The target is a DUF2513 domain-containing protein from Bacillus, possibly one domain of a longer chain: MKRNIELQKEILLFLEEKEDIKPLPVECMNLPSITVEDTTDPNFIPLFYQVKLLKEEGLIEANISNGDCHTVFNLTSSGQDKVQFIKNDTLFNRTLDVFKKQALPITITLLADYAKSGSVILTV
The starting binder is a nanobody of 118 residues: EVQLVESGGGLVQPGGSLRLSCAASGYTSSIYRIGWYRQAPGKGREFVAAIYNVGYLKYADSVKGRFTISRDNSKNTVYLQMNSLRAEDTAVYYCAAILDPLNPRYYWGQGTQVTVSS

Folding the sequences together gives this model.
């Protein structure tokens, strides 16, 4: 399974617009590019993986476990900061294109930090 | 093994109401998702409503505002309250459950007939 930056953008935008703090099953997010009817859908595991990556990056609050609970809640404070960059489609796509052309590591955090400061701090 | 038994189906006039029940037994932990599907003659099985272990409720657009799913954990029973019934609601209604979202498998009941007719 690979990082899907476009689907991660959709997840962050969805969670910014979520109007409650209640747990939502991962498959119940309303996302433009993907439909997941239930956990038997072949698209469930790819979506779940993107949620896991965003949680590990510290951008979303989610409950990820082996068993009976796979839910999202809301953006974290850091996720709120990063989402402002994502909402500007022109800036997002230009920044992503820069990273692709330079073969830089691509994460939401790195893209947003570059767009804010005009530079990327790469860690080895 | 999980067993699901539906009841409450029958014949009802348009605009009427029915309450379906699904009794669940034989499970060792909890049920992740349980709900209702329906199948009209000559059509595929379609989603109606579900309740998740975290309490989230999901409905098909065609039944929103008319159907209500609920659960009584003390009786291990899930209900579907169907109000303002229409002829197009005529179908066999199946209870369906998923126990483990990471190893998903549907468990199905035998079905109960709902007929909406004058």

Residues in both chains are numbered sequentially along the sequences shown, so the nanobody numbers do not follow an antibody scheme. Everything below, structures and binding outcomes alike, was computed from predicted interfaces; nothing was measured.

The nanobody sat on a site built mostly from target loops: P23 to P25, V36 to T40, and I64 to H70. Helix residues E27, C28, F44 and F48 and strand residue T71 completed it. The surface mixed acids (E27, E37, D38, D68) with small greasy patches and exposed backbone. In the starting model, binder Y32 in CDR1 hydrogen-bonded to target E27, and binder R33 formed a salt bridge with target D38. From CDR2, Y52, V54 and Y56 packed around target P25, while the side chains of N53 and K58 hydrogen-bonded to the backbone of target D68 and E37. CDR3 supplied I98, P101, L102, P104 and Y106, which lay along target T39, T40, D38 and H70.

The first mutant carried L102→I in CDR3, and its predicted binding was essentially unchanged, so the starting design remained the incumbent. L102 had packed on target H70; I102 made only light contact with F44's neighbor F48, G67 and H70. Exchanging one greasy side chain for another of the same size probably altered little here.

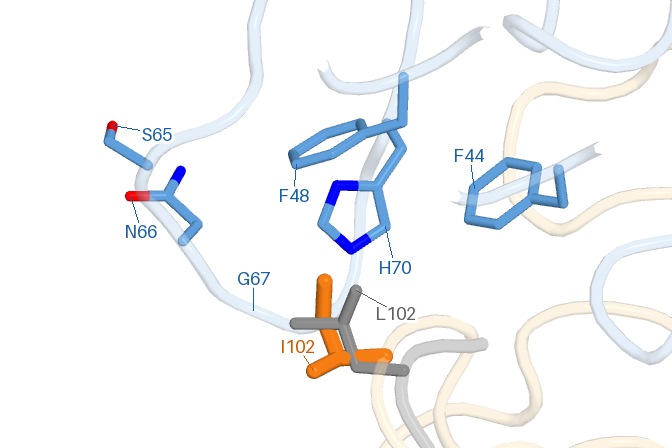
Close-up of L102→I, with the old side chain in gray, the new one in orange and target residues including F48, G67 and H70 in blue. The close-ups each come from a single predicted structure, whose polar contacts are dashed; the discussion ignores those that don't recur across predictions.

Next came Y32→W in CDR1. It was a better predicted binder and became the incumbent. Y32 had hydrogen-bonded to target E27 and packed on E27 and T39. W32 kept that hydrogen bond and packed on P25, E27, C69 and H70, while binder Y52 also came to pack on E27. The hydrogen bond from N53 to the D68 backbone was lost. The larger aromatic surface of tryptophan, still able to hydrogen-bond, is the likely reason for the predicted gain.

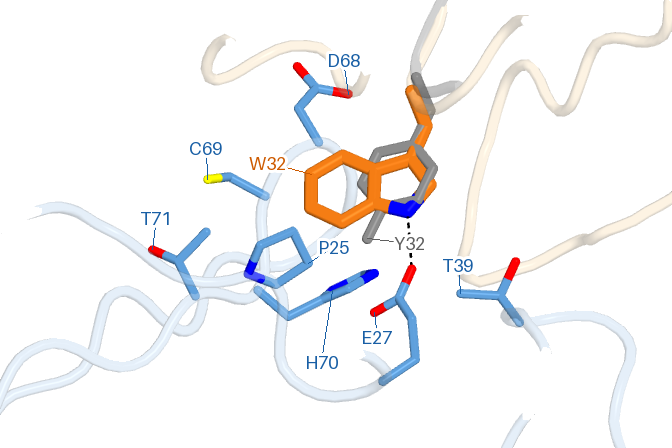
Close-up of Y32→W, with target residues including P25, E27, C69 and H70.

With W32 in place, the substitution P104→L in CDR3 made the modelled interaction much weaker, and the incumbent stood. P104 had packed on target T39 and T40; L104 kept only T39. Elsewhere, W32 lost its packing on E27 and I98 its packing on D38, although framework residue Y37 gained a hydrogen bond to D38. Leucine is bulkier and more flexible than proline, which may have disturbed the neighboring contacts.

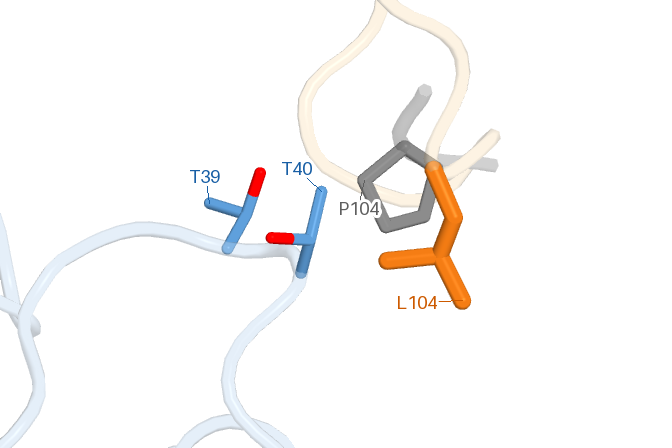
Close-up of P104→L beside target residues T39 and T40.

The mutant Y56→W, in CDR2, was a poorer predicted binder, and the incumbent was kept. Both the old tyrosine and the new tryptophan packed on target L24, P25 and C28. The contacts therefore do not explain the predicted loss.

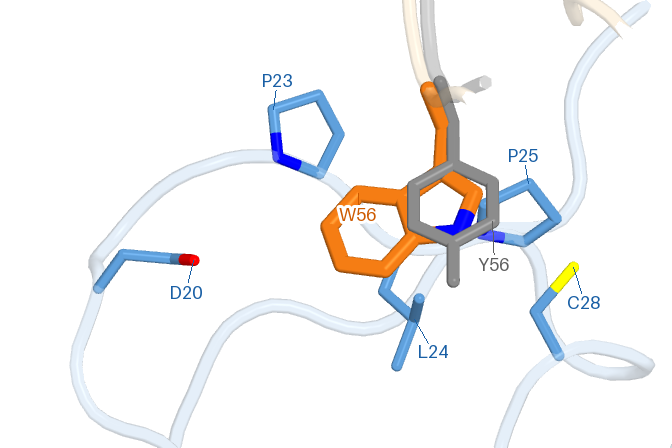
Close-up of Y56→W, with target residues including L24, P25 and C28.

Y52→D, also in CDR2, had a strongly negative predicted effect, and the incumbent did not change. Y52 had packed on target P25, E27 and C28. For D52 the model gave no trustworthy placement of the complex, so its new contacts cannot be read. An acid in place of an aromatic ring, close to the acidic E27, would be expected to suit this spot badly.

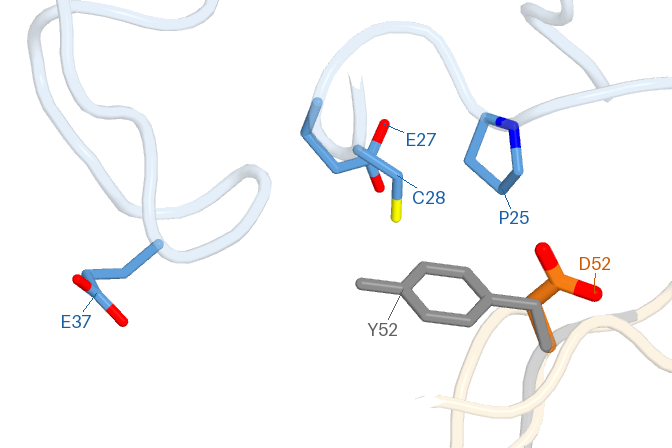
Close-up of Y52→D, the variant laid onto the earlier design's pose, with target residues P25, E27, C28 and E37.

In the mutant R105→Y, in CDR3, predicted binding was about the same, and the incumbent was retained. R105 had only grazed target T40, and Y105 had no lasting contact with the target at all. With so little interface at this position, there was probably little to lose.

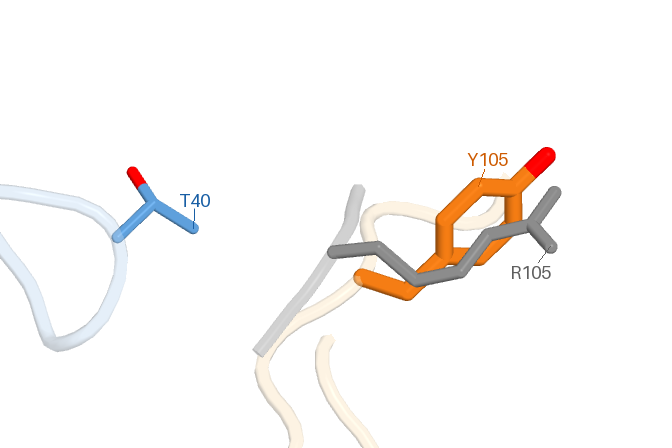
Close-up of R105→Y near target residue T40.

The substitution W32→F returned to CDR1, and predicted binding was greatly reduced; W32 stayed in the incumbent. The tryptophan's hydrogen bond to target E27 and its packing on P25, E27, C69 and H70 all disappeared, leaving F32 packed on T39. Y52 picked up a hydrogen bond to E27, but that did not rescue the prediction. Phenylalanine is aromatic yet has no side-chain group for hydrogen bonding, unlike the tyrosine and tryptophan modelled here earlier, and this probably counted against it.

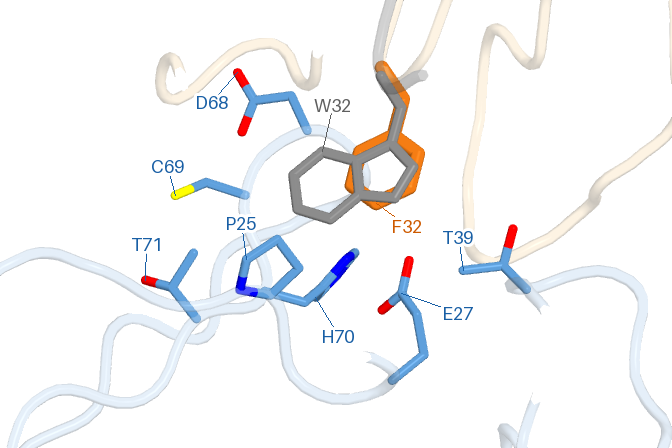
Close-up of W32→F, with target residues including P25, E27, T39, C69 and H70.

Y52→L tested a greasy, non-aromatic side chain in CDR2. The modelled interaction became much weaker, so the incumbent held. The tyrosine's packing on target P25, E27 and C28 had no dependable replacement, because the complex could not be placed with confidence. Since leucine is also hydrophobic, greasiness alone was apparently not enough; the aromatic ring may matter.

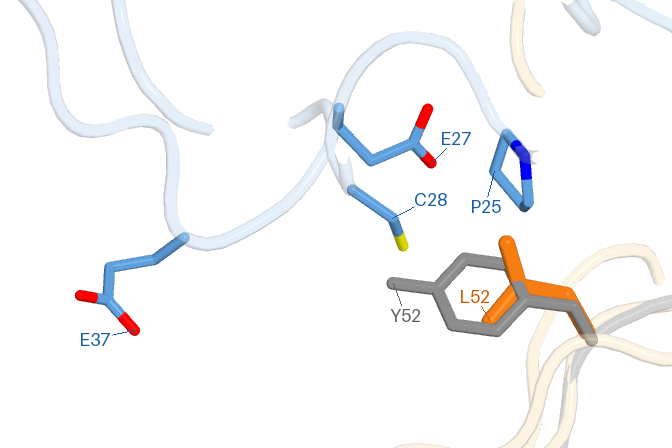
Close-up of Y52→L, the variant laid onto the earlier design's pose, with target residues P25, E27, C28 and E37.

At the same position, Y52→R was again a far poorer predicted binder, and the incumbent remained Y52. Once more the model offered no reliable arrangement from which to read contacts. Arginine's positive charge might have been expected to favor nearby E27, but it evidently did not make up, in the prediction, for the missing aromatic ring.

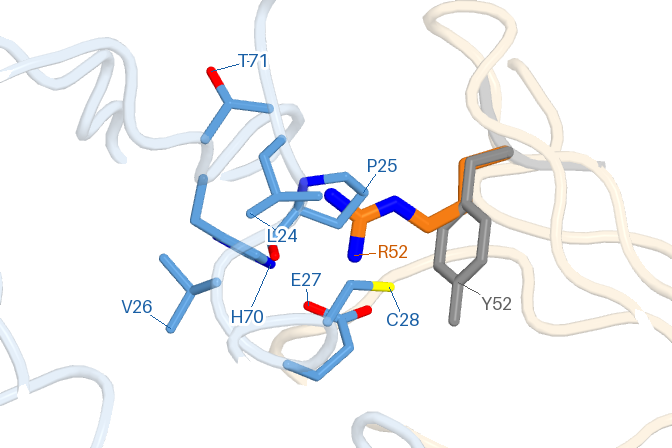
Close-up of Y52→R, the variant laid onto the earlier design's pose, with target residues including P25, E27 and C28.

P104→Y brought an aromatic residue to CDR3, and predicted binding was reduced, though less severely than with leucine. The incumbent kept its proline. P104 had packed on target T39 and T40, whereas Y104 packed on I45 instead. The tyrosine is probably too large to keep proline's compact fit against the two threonines.

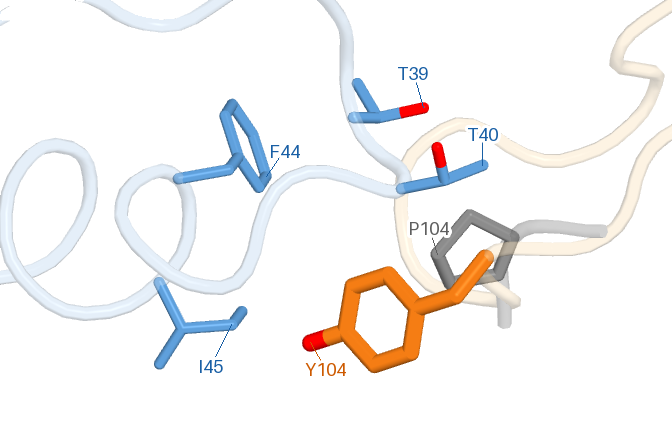
Close-up of P104→Y, with target residues T39, T40, F44 and I45.

For K58→R in CDR2, the predicted effect was negative, and the incumbent was unaltered. Both side chains hydrogen-bonded to the backbone of target E37, and both carry a positive charge. Nothing in the contacts accounts for the difference.

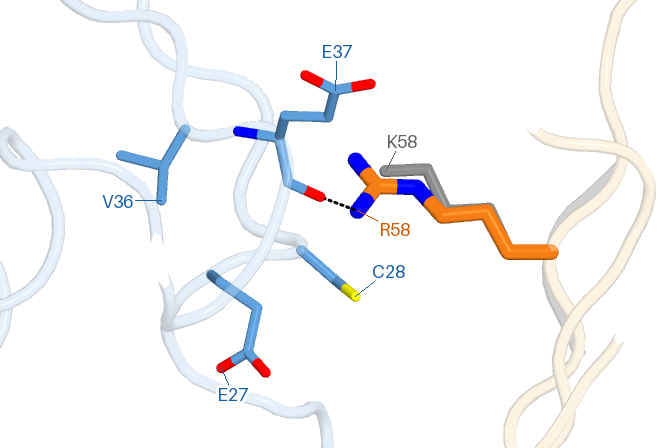
Close-up of K58→R, with target residues including V36 and E37.

D100→E, in CDR3, left predicted binding level with the incumbent, which was not replaced. D100 had no steady contact with the target, and E100 merely brushed G67. Nearby, P101 gained packing on G67, and L102 gained packing on F44 and F48. The charge was unchanged and only the length differed, and the added neighboring contacts brought no clear predicted benefit.

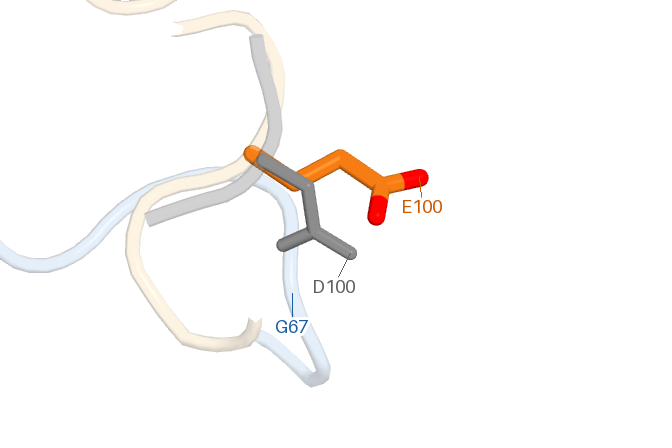
Close-up of D100→E near target residue G67.

The CDR2 mutant N53→Q was likewise predicted to bind about as well as the incumbent, which carried on. Both N53 and Q53 touched target D68 only lightly. The salt bridge between binder R33 and target D38 was missing from this model, yet the predicted outcome hardly moved. The two side chains share the same amide chemistry, which fits the small effect.

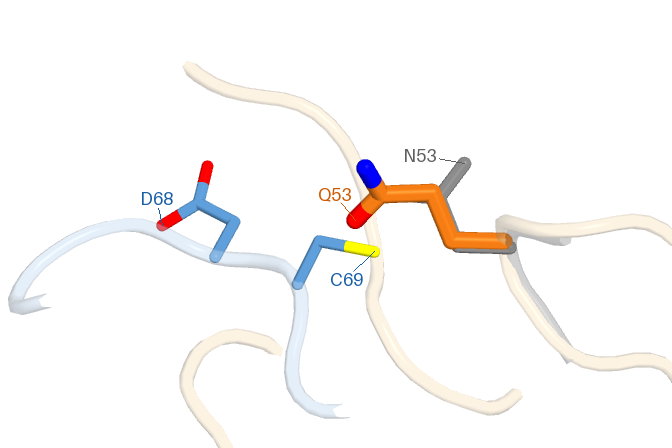
Close-up of N53→Q, with target residues D68 and C69.

With Y106→H in CDR3, predicted binding improved, and H106 joined W32 in a new incumbent. Y106 had hydrogen-bonded to target D38 and packed on D38 and T40. H106 kept the hydrogen bond and the packing on T40, while Y37 gained its own hydrogen bond to D38. Histidine is smaller than tyrosine and can carry a positive charge, so it may suit an acidic neighbor better.

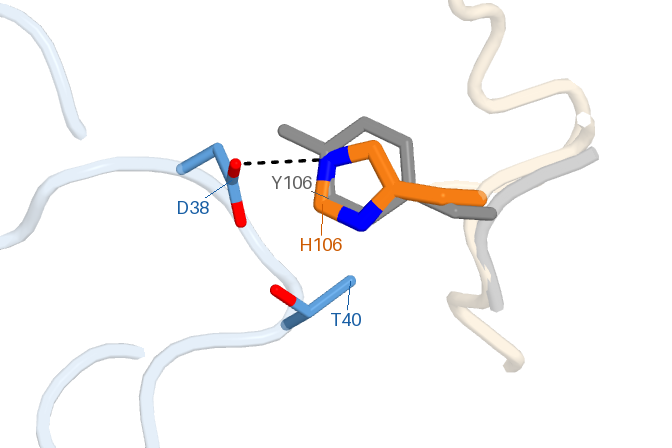
Close-up of Y106→H, with target residues D38 and T40.

R105→Q was tried in this new background, and the modelled interaction was neither clearly stronger nor weaker; the incumbent stayed put. Arginine and glutamine alike made only marginal contact with target T40. Along with the earlier tyrosine result, this suggests that the position tolerates varied chemistry because it contributes little.

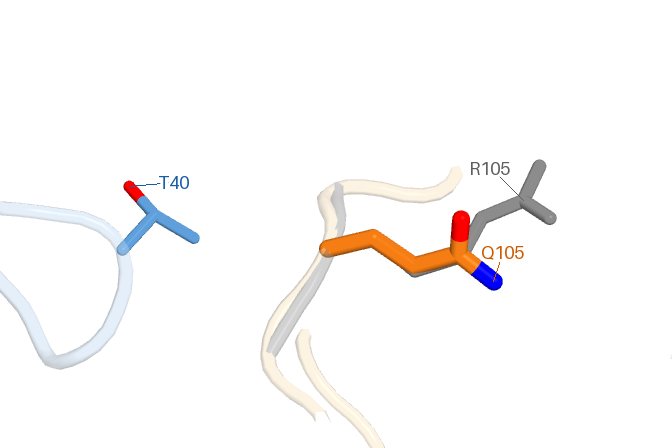
Close-up of R105→Q near target residue T40.

Y52→L was then repeated with H106 present, and predicted binding was again sharply reduced, leaving the incumbent as it was. Y52 had still packed on target P25, E27 and C28, and the leucine variant again lacked a believable placement. The improved background did not offset the loss of the aromatic side chain.

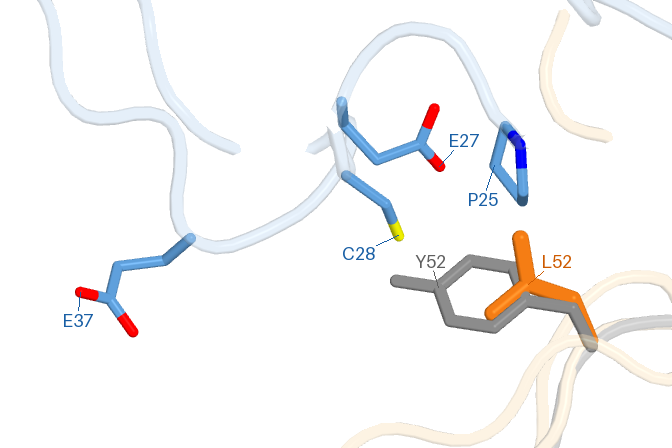
Close-up of Y52→L in the newer background, the variant laid onto the earlier design's pose, with target residues P25, E27, C28 and E37.

L102→H, in CDR3, gave predicted binding on a par with the incumbent, which kept L102. The leucine had packed on target G67; H102 packed on H70 instead. W32 also gained packing on D68, and I98 on T40. As with isoleucine, the prediction was insensitive to the change, perhaps because this side chain adds little in any of its forms.

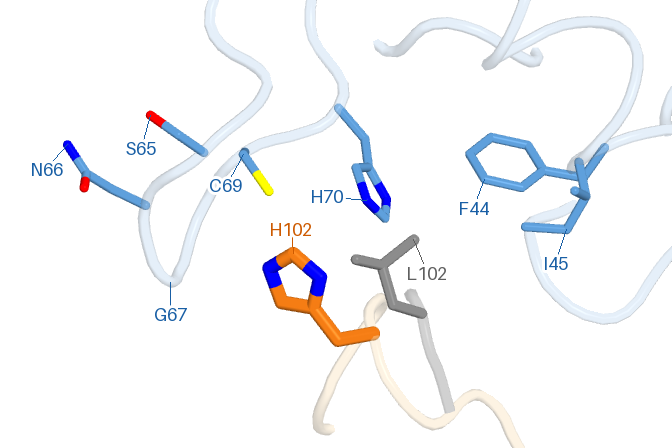
Close-up of L102→H, with target residues including F44, G67 and H70.

P101→R, in CDR3, was a better predicted binder and replaced the incumbent. P101 had packed on target T39, D68 and H70. R101 packed on F44, F48, G67 and H70, its side chain hydrogen-bonded to the backbone of I64, N66 and C69, and its own backbone hydrogen-bonded to that of G67. W32 gained a hydrogen bond to H70 and packing on T71, and D100 packed on D68. Arginine is long and rich in hydrogen-bonding groups, which probably suits this exposed loop backbone.

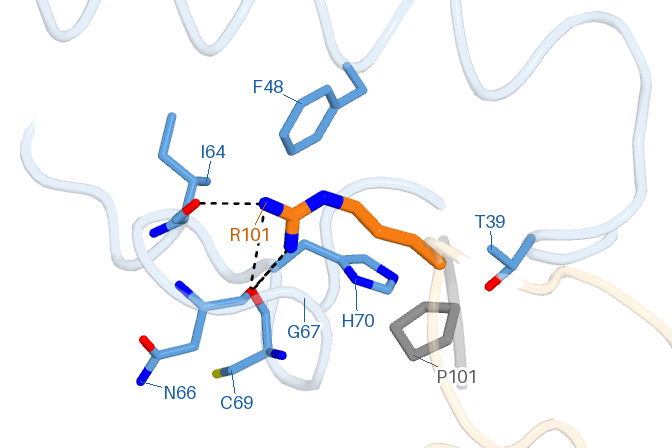
Close-up of P101→R, with target residues including F48, I64, N66, G67, C69 and H70.

The overall best design combined Y32→W, Y106→H and P101→R, and its predicted binding was far better than the starting design's: EVQLVESGGGLVQPGGSLRLSCAASGYTSSIWRIGWYRQAPGKGREFVAAIYNVGYLKYADSVKGRFTISRDNSKNTVYLQMNSLRAEDTAVYYCAAILDRLNPRHYWGQGTQVTVSS

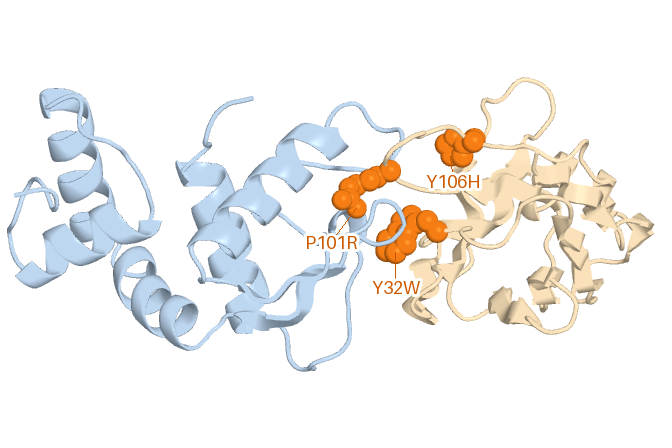
The whole final complex, with the target in pale blue, the binder in pale orange and the side chains that differ from the start shown as orange spheres.

Taken together, the predictions favor a binder that covers the P25 to C28 region with aromatic side chains, meets D38 with polar or positively charged ones, and reaches the backbone of the I64 to C69 loop. Position 32 wants a large aromatic residue that can also hydrogen-bond to E27: tryptophan ranked above tyrosine, and phenylalanine fell far behind tryptophan. Position 52 should stay tyrosine, since acidic, basic and greasy non-aromatic replacements all failed badly in the model; other aromatics were not tried there. Y56 and K58 are also best kept, though their contacts do not show why.

In CDR3, P104 suits T39 and T40, and bulkier side chains there are best avoided. Histidine at 106 was favored over tyrosine opposite D38, and arginine at 101 over proline beside the I64 to C69 loop, although contacts elsewhere shifted with both substitutions. Positions 53, 100, 102 and 105 tolerated the few changes tried, so they look less promising as sources of predicted gain.